# Side-chain replacements in a minibinder against a THUMP domain-containing protein

The surface covered by the binder was largely helical, with exposed aromatic side chains lying among acidic ones and a strand and loops at its margins. It belonged to a THUMP domain-containing protein from the TACK group.

Target sequence, possibly a single domain of the protein: MLSDNRPGGREVPLEEFNLLVSTPRGREHDACSELWFLLGEVGDERAEVDVTPVKGLICAKTALDPFEVIKRFRQLLAERPEEFRLIQRVIPIERVVRTELNAIAEVARELALAKIPPGEKFRITVEKRHTQLGTMDIIKAAAEGIDRPVDLRNPQWIVLIEVVGALTGISVIRPDDIMSVPKERGKGKR

Starting sequence of the 64-residue minibinder: DPNSRVRTVIKITVRIDGRTIRVEIRRRGNIIFITVRADGRVIIRIFRNGVLIKTFNFFDPDLQ

The two are predicted to dock like this:
Amino acid sequence: MLSDNRPGGREVPLEEFNLLVSTPRGREHDACSELWFLLGEVGDERAEVDVTPVKGLICAKTALDPFEVIKRFRQLLAERPEEFRLIQRVIPIERVVRTELNAIAEVARELALAKIPPGEKFRITVEKRHTQLGTMDIIKAAAEGIDRPVDLRNPQWIVLIEVVGALTGISVIRPDDIMSVPKERGKGKR
Amino acid sequence: DPNSRVRTVIKITVRIDGRTIRVEIRRRGNIIFITVRADGRVIIRIFRNGVLIKTFNFFDPDLQ
């Protein structure tokens, strides 16, 4: 692997990530430095952070549990809100697969059955970016084989499918596990 | 704490031989971020107390 196929001295975009983070369009590179710095502040000084092919979306691979990162980021936002200049939504990702219906369905089923207790309710949420796959096709494929009740209004769990071009991140989360900096800013300062 | 805020300290645009080079220096306390943009390349260097601790080296041909 000569230079790991890194054109122009830059790493090939990450093929594995456990955080997806939204940013203002046109600020992705500066947001990478912010995210890297914030991850260092919460205990990971060696995170890999990179842009994605999607404008306004960056990604990271951290050695920390991404759900713990969100907890620590929420604490940091309450304490030092000015350090969150560019990152907006912070999305925990558990598995990354190629964007193909069978690959998505297999991982979604595996994670859902491992994490969702019998009798607890879920829904599937799909965010599509740069794919020809139909949204309903993704939902039908991912729902097949998940023997848990569905509740579109008040699920205890979300099977989250985040398509980022050729790669798809999959996570099984609680409804409040996605951090939104704009919505959460100032909530601890009443 | 004003020293915890990220501030743009210097922003320079230079044209040399038809090339545009943009330099931005930002500071947060003892952390300095130096960003150089030229020819679709974005290099960000982060220093703590004058010691280089991180380099990003991006190439995006859509950047000018």

Every structure and every judgement of binding reported here came from computation, and none from experiment.

The starting binder laid its strands across target residues H29, C32, S33, W36 and F37. Around this core, binder R37 formed a salt bridge with target D30, and binder R28 paired with target E41 and E83. In each trial, a script made replacements in the best binder so far, termed the reference, and the variant was compared with it.

## Trial 1: S4E

The replacement S4E left computed binding about the same. In the binder's N-terminal loop, S4 had formed a hydrogen bond with target E82, whereas glutamate found no lasting partner. That bond therefore appeared dispensable, and the starting design remained the reference.

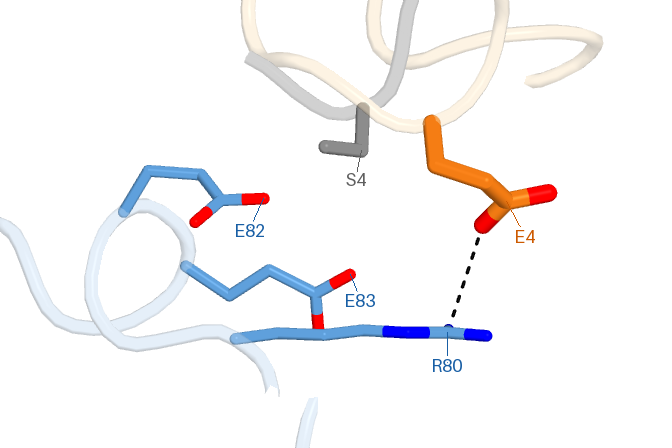
Binder replacement S4E, with the old side chain in gray, the new one in orange, and target R80, E82 and E83 in blue. Only one of the repeated predictions is pictured each time, with dashes for its possible hydrogen bonds; the discussion ignores those that don't recur across predictions.

## Trial 2: L63D

L63D gave a better predicted binder and became the reference. The leucine, in the C-terminal loop, had rested against target H29. Aspartate made no persistent contact, and the binder shifted on the target. The benefit may have come from this repositioning, since no contact of the aspartate explained it.

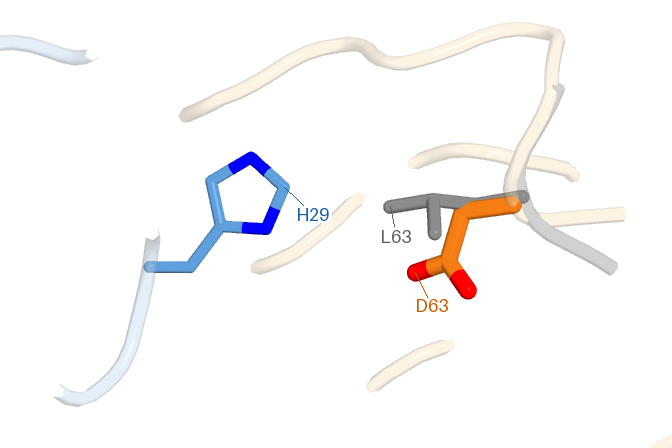
Binder replacement L63D, shown with target H29.

## Trial 3: T55V/F59P

T55V/F59P produced a large predicted loss and was discarded. Both positions lay in binder strand 5, where T55 had grazed target D4 and F59 had no regular partner. The variant could not be placed reliably on the target. Proline lacks a backbone amide hydrogen and may have disrupted the strand, although this trial did not separate the replacements.

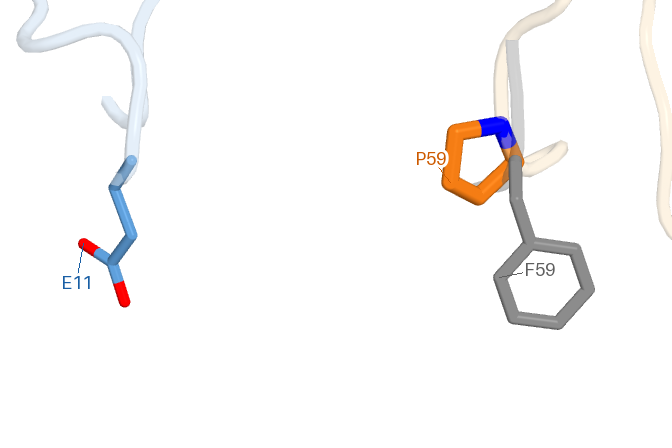
Binder replacement F59P, shown with target E11.

## Trial 4: R26Q/R41K

R26Q/R41K was predicted to be harmless, but offered no clear advantage and was not retained. Glutamine in strand 2 removed the contact between binder R26 and target R85, along with their close pairing of positive charges. Position 41, in strand 4, had no stable contact as either residue. Binder R28 gained a salt bridge to target E34 and a hydrogen bond to the backbone of target E83, so lost packing and improved polar contacts may have offset each other.

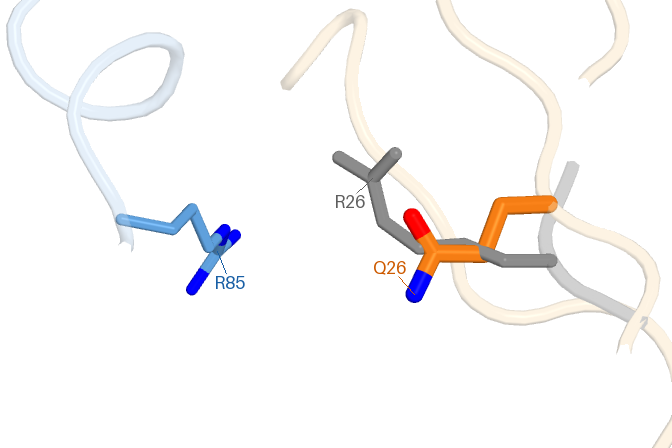
Binder replacement R26Q, shown with target R85.

## Trial 5: T55V/N57R

With T55V/N57R, predicted affinity fell sharply, and the reference stood. These strand 5 positions had lightly touched the target's N-terminal segment, T55 at D4 and N57 at D4 and R6. No dependable binding arrangement emerged for the variant. Repulsion between the new arginine and target R6 was one possibility, but T55V, also present in trial 3, could have contributed.

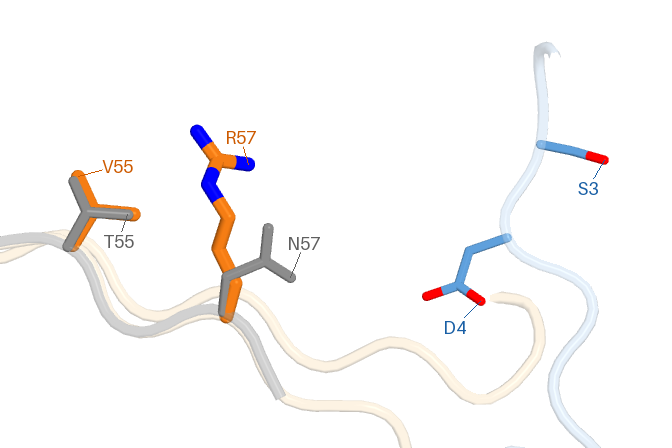
Binder replacements T55V/N57R, shown with target S3 and D4.

## Trial 6: F59P

F59P alone was predicted to be very harmful and was rejected. Although binder F59 had made no consistent contact with the target, the variant's placement became uncertain. Proline was thus sufficient to cause a loss like that of trial 3, probably by distorting the backbone beside binder F56 and F58, both of which lay against the target.

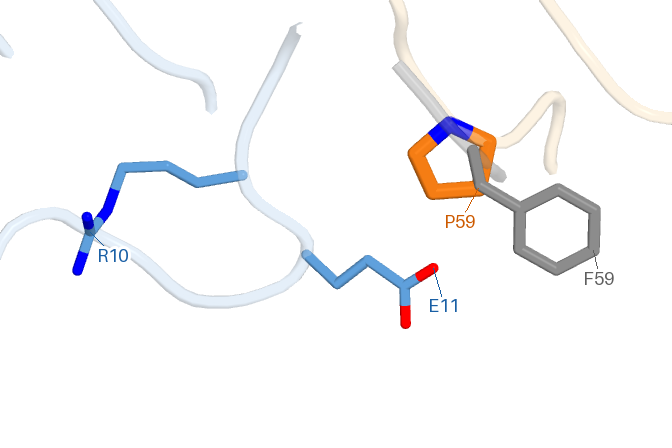
Binder replacement F59P, shown with target R10 and E11.

## Trial 7: R37D/I53V

Computed binding went down steeply with R37D/I53V, and neither replacement was kept. R37 in strand 3 had paired with target D30, and I53 in strand 5 had leaned on target W36. The variant had no well-defined position on the target. Aspartate would set one negative charge against another, while the shorter valine would cover less of the tryptophan; either could have mattered.

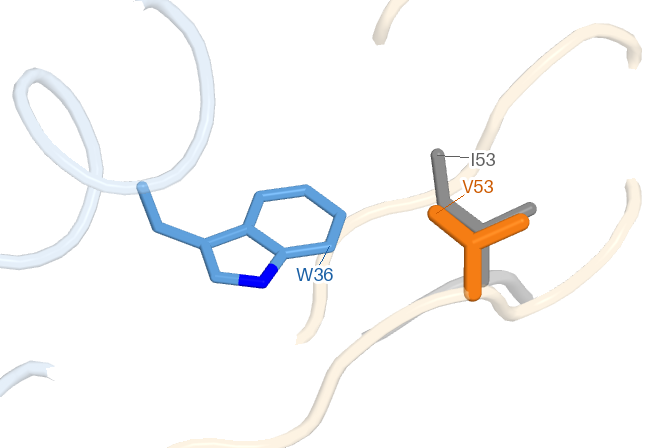
Binder replacement I53V, shown with target W36.

## Trial 8: R45E/D60E

The R45E/D60E variant was a much poorer predicted binder and was set aside. In the reference, R45 in strand 4 had no sustained target contact, while loop residue D60 lay against target H29. No convincing complex was obtained after the change. The charge reversal might have disturbed the binder's sheet, or the longer glutamate might have fitted poorly at H29.

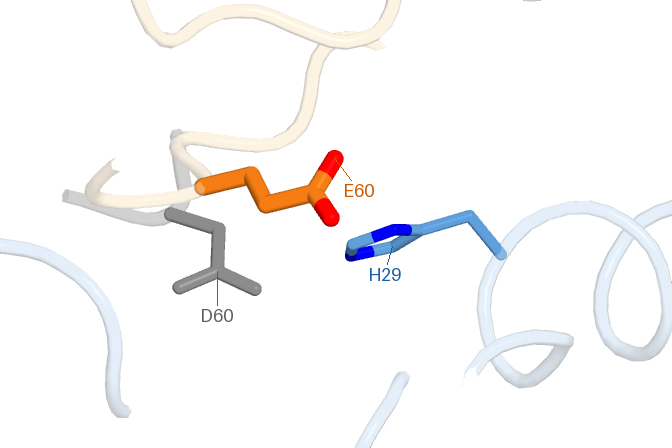
Binder replacement D60E, shown with target H29.

## Trial 9: N57W

N57W lowered predicted affinity and was not adopted. Where the strand 5 asparagine had brushed target D4 and R6, tryptophan settled against N5 and P7, and the binder moved. Binder E24 and R26 gained salt bridges to target R27 and D30, respectively, but R26 left target R85 and binder R28 lost its packing against target E83. The new contacts apparently did not compensate for the displacement.

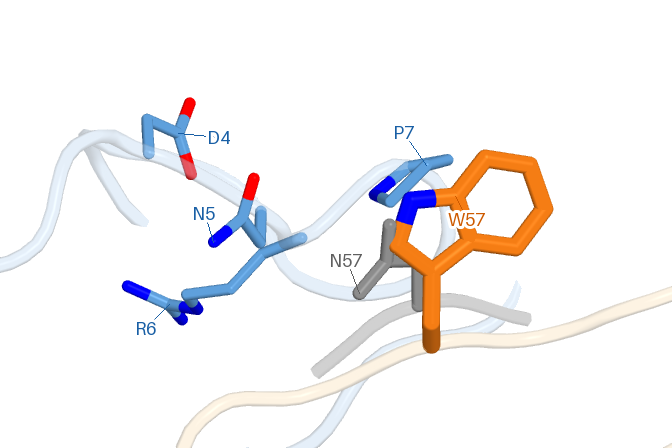
Binder replacement N57W, shown with target D4, N5, R6 and P7.

## Trial 10: N57E

N57E brought a large predicted loss, leaving the reference unchanged. The light contacts with target D4 and R6 gave way to equally marginal ones with P7, G8 and G9. Binder R28 gained a salt bridge to target E41, and binder F58 reached target V51. These contacts did not explain the decline.

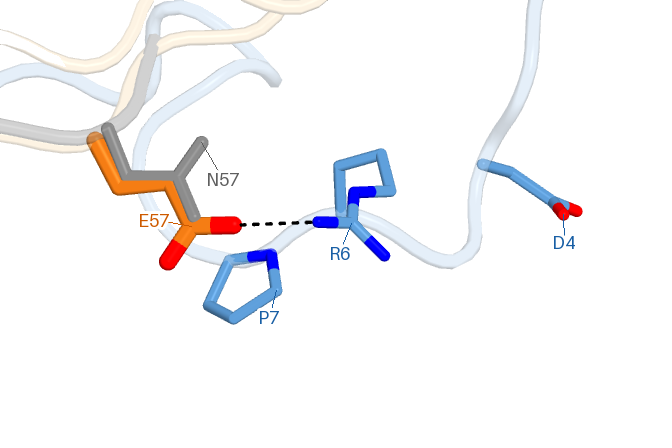
Binder replacement N57E, shown with target D4, R6 and P7.

## Trial 11: K54R/D60E

K54R/D60E was predicted to be strongly harmful and was dropped. Binder K54 in strand 5 had lain along target W36, and binder D60 against target H29, but the variant could not be positioned with confidence. Both replacements preserved charge, which suggested that side-chain length or shape mattered. D60E had also appeared in trial 8, yet was not isolated in either case.

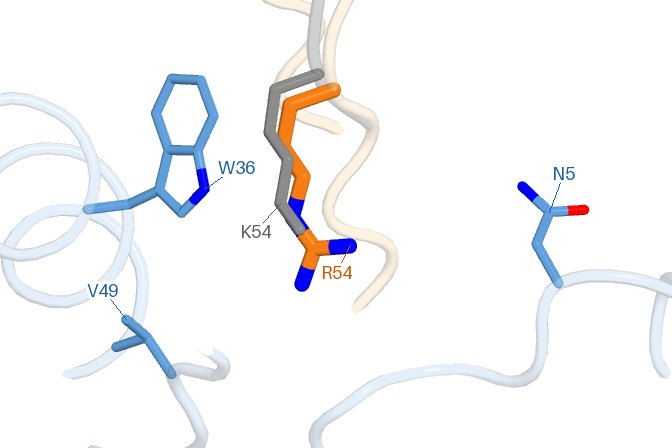
Binder replacement K54R, shown with target N5, W36 and V49.

## Trial 12: N30D/F59D

N30D/F59D made a poorer predicted binder and was not carried forward. Loop position 30 had no lasting target contact before or after. Unlike F59, binder D59 met target G9 and formed a backbone hydrogen bond with target E11. Binder R26 exchanged its packing against target R85 for a hydrogen bond to S33, while binder R28 and F58 gained contacts with target E41 and V51, respectively. The added contacts gave no clear account of the loss.

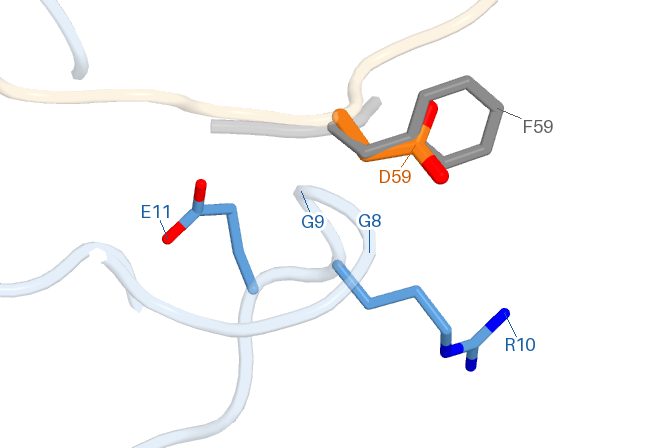
Binder replacement F59D, shown with target G8, G9, R10 and E11.

## Trial 13: R37N

Predicted affinity fell with R37N, so the arginine was retained. The short, neutral asparagine in strand 3 lost the salt bridge to target D30 and found no substitute. Binder R26 paired with D30 instead, giving up its packing against target R85. Together with trial 7, this suggested that a long, positive side chain at position 37 suited this acidic site.

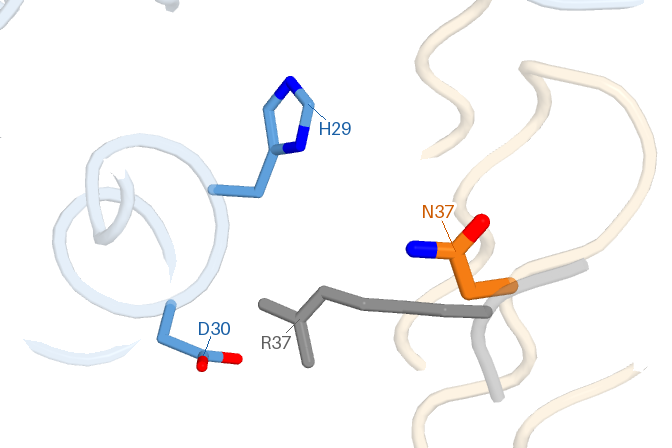
Binder replacement R37N, shown with target H29 and D30.

## Trial 14: R7W/N57E

R7W/N57E produced a large predicted gain and became the reference, with L63D still in place. Loop residue R7 had lacked a stable partner, whereas tryptophan lay against target E83 and hydrogen-bonded to it, as its broad ring and indole NH allow. Position 57 lost its faint contacts with target D4 and R6. The binder shifted, its R5 gaining a hydrogen bond to the backbone of target E79 and its R48 a salt bridge to target E45.

Because N57E alone had been very harmful to predicted binding in the same background, the improvement over that variant was attributable to R7W. Whether E57 helped or hindered once tryptophan was present remained unknown.

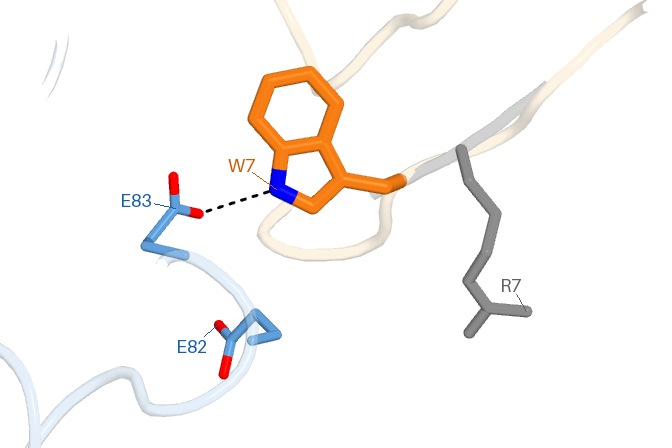
Binder replacement R7W, shown with target E82 and E83.

## Trial 15: F58L/F59M

With F58L/F59M, computed binding went down markedly, and the pair was rejected. F58 in strand 5 had contacted target H29 and C32, but leucine reached only H29. The binder moved, with its M59 forming a backbone hydrogen bond to H29 that F59 had lacked, and its P61 also meeting H29. Loss of the aromatic ring over C32 was a plausible cause, though it could not be separated from F59M.

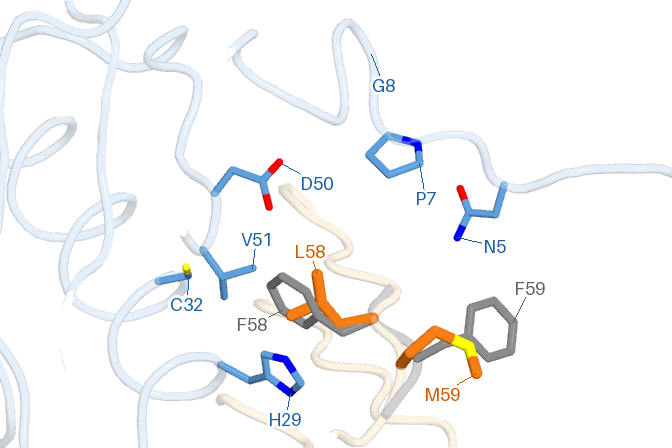
Binder replacements F58L/F59M, shown with target residues including H29, C32, D50 and V51.

## Trial 16: V42T

V42T left predicted affinity essentially unchanged, and the reference kept its valine. This strand 4 residue had sat against target H29, which the similarly shaped but more polar threonine only skimmed. Binder R48 gained a salt bridge to target E41. Either the valine contact contributed little or the new pairing made up for it.

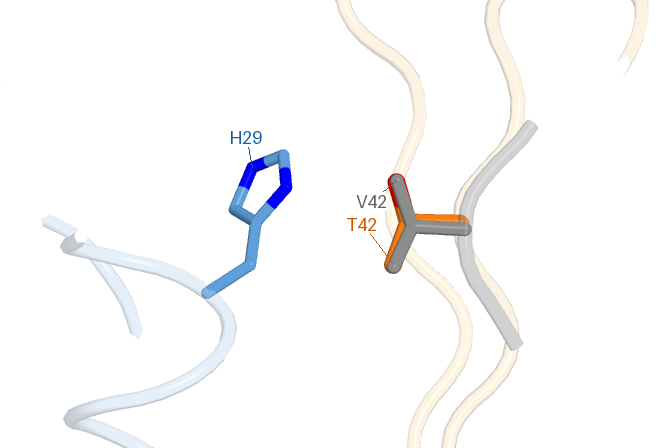
Binder replacement V42T, shown with target H29.

## Trial 17: K54F

K54F gave a far poorer predicted binder and was discarded. The strand 5 lysine had rested on target W36, whereas the variant yielded no trustworthy placement. Although aromatic rings often pair well, the slender, flexible lysine may have fitted beside this tryptophan where a rigid ring could not, or its charge may have been needed.

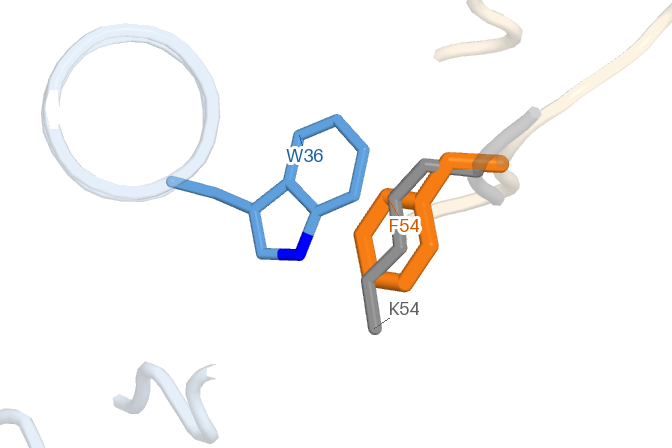
Binder replacement K54F, shown with target W36 after the variant was laid onto the pose of the reference.

## The resulting design and the preferences of the target

The best design overall was that of trial 14, carrying R7W/N57E/L63D. It was a far better predicted binder than the starting design, and its interface was modelled with confidence.

Final sequence: DPNSRVWTVIKITVRIDGRTIRVEIRRRGNIIFITVRADGRVIIRIFRNGVLIKTFEFFDPDDQ

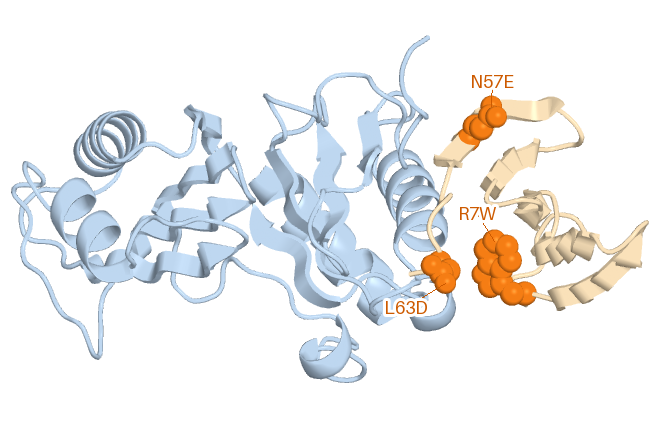
The whole final complex, with the target in pale blue, the binder in pale orange and the side chains of R7W/N57E/L63D as orange spheres.

The predictions favored a hydrophobic strand face over the target's helical surface. Binder F56 covered target C32, S33, W36 and V49, and binder F58 covered H29 and C32. Binder I46, I53 and K54 gathered around target W36, while binder I31, F33 and I44 lay over the patch formed by target S33 and F37. Several of these positions were never varied, so their importance was inferred from contacts alone. Among those varied, the results supported keeping lysine at 54 and, less directly, phenylalanine at 58.

Around this core, the predictions favored hydrogen-bond donors and positive side chains facing the target's acids. The evidence was strongest for tryptophan at binder position 7 against target E83 and arginine at 37 against D30. Binder R5, R28 and R48 added salt bridges to target E82, E83 and E45, respectively. Binder positions 4, 26, 41 and 42 tolerated the replacements tried, and aspartate was preferred to leucine at 63.

The predictions argued against proline at binder position 59, phenylalanine at 54, removal of the positive charge at 37, and tryptophan or glutamate introduced alone at 57. T55V and D60E remained suspect, having appeared only in pairs with large predicted losses. Strand 5 was best left largely intact, since several variants there added contacts and still lowered computed binding.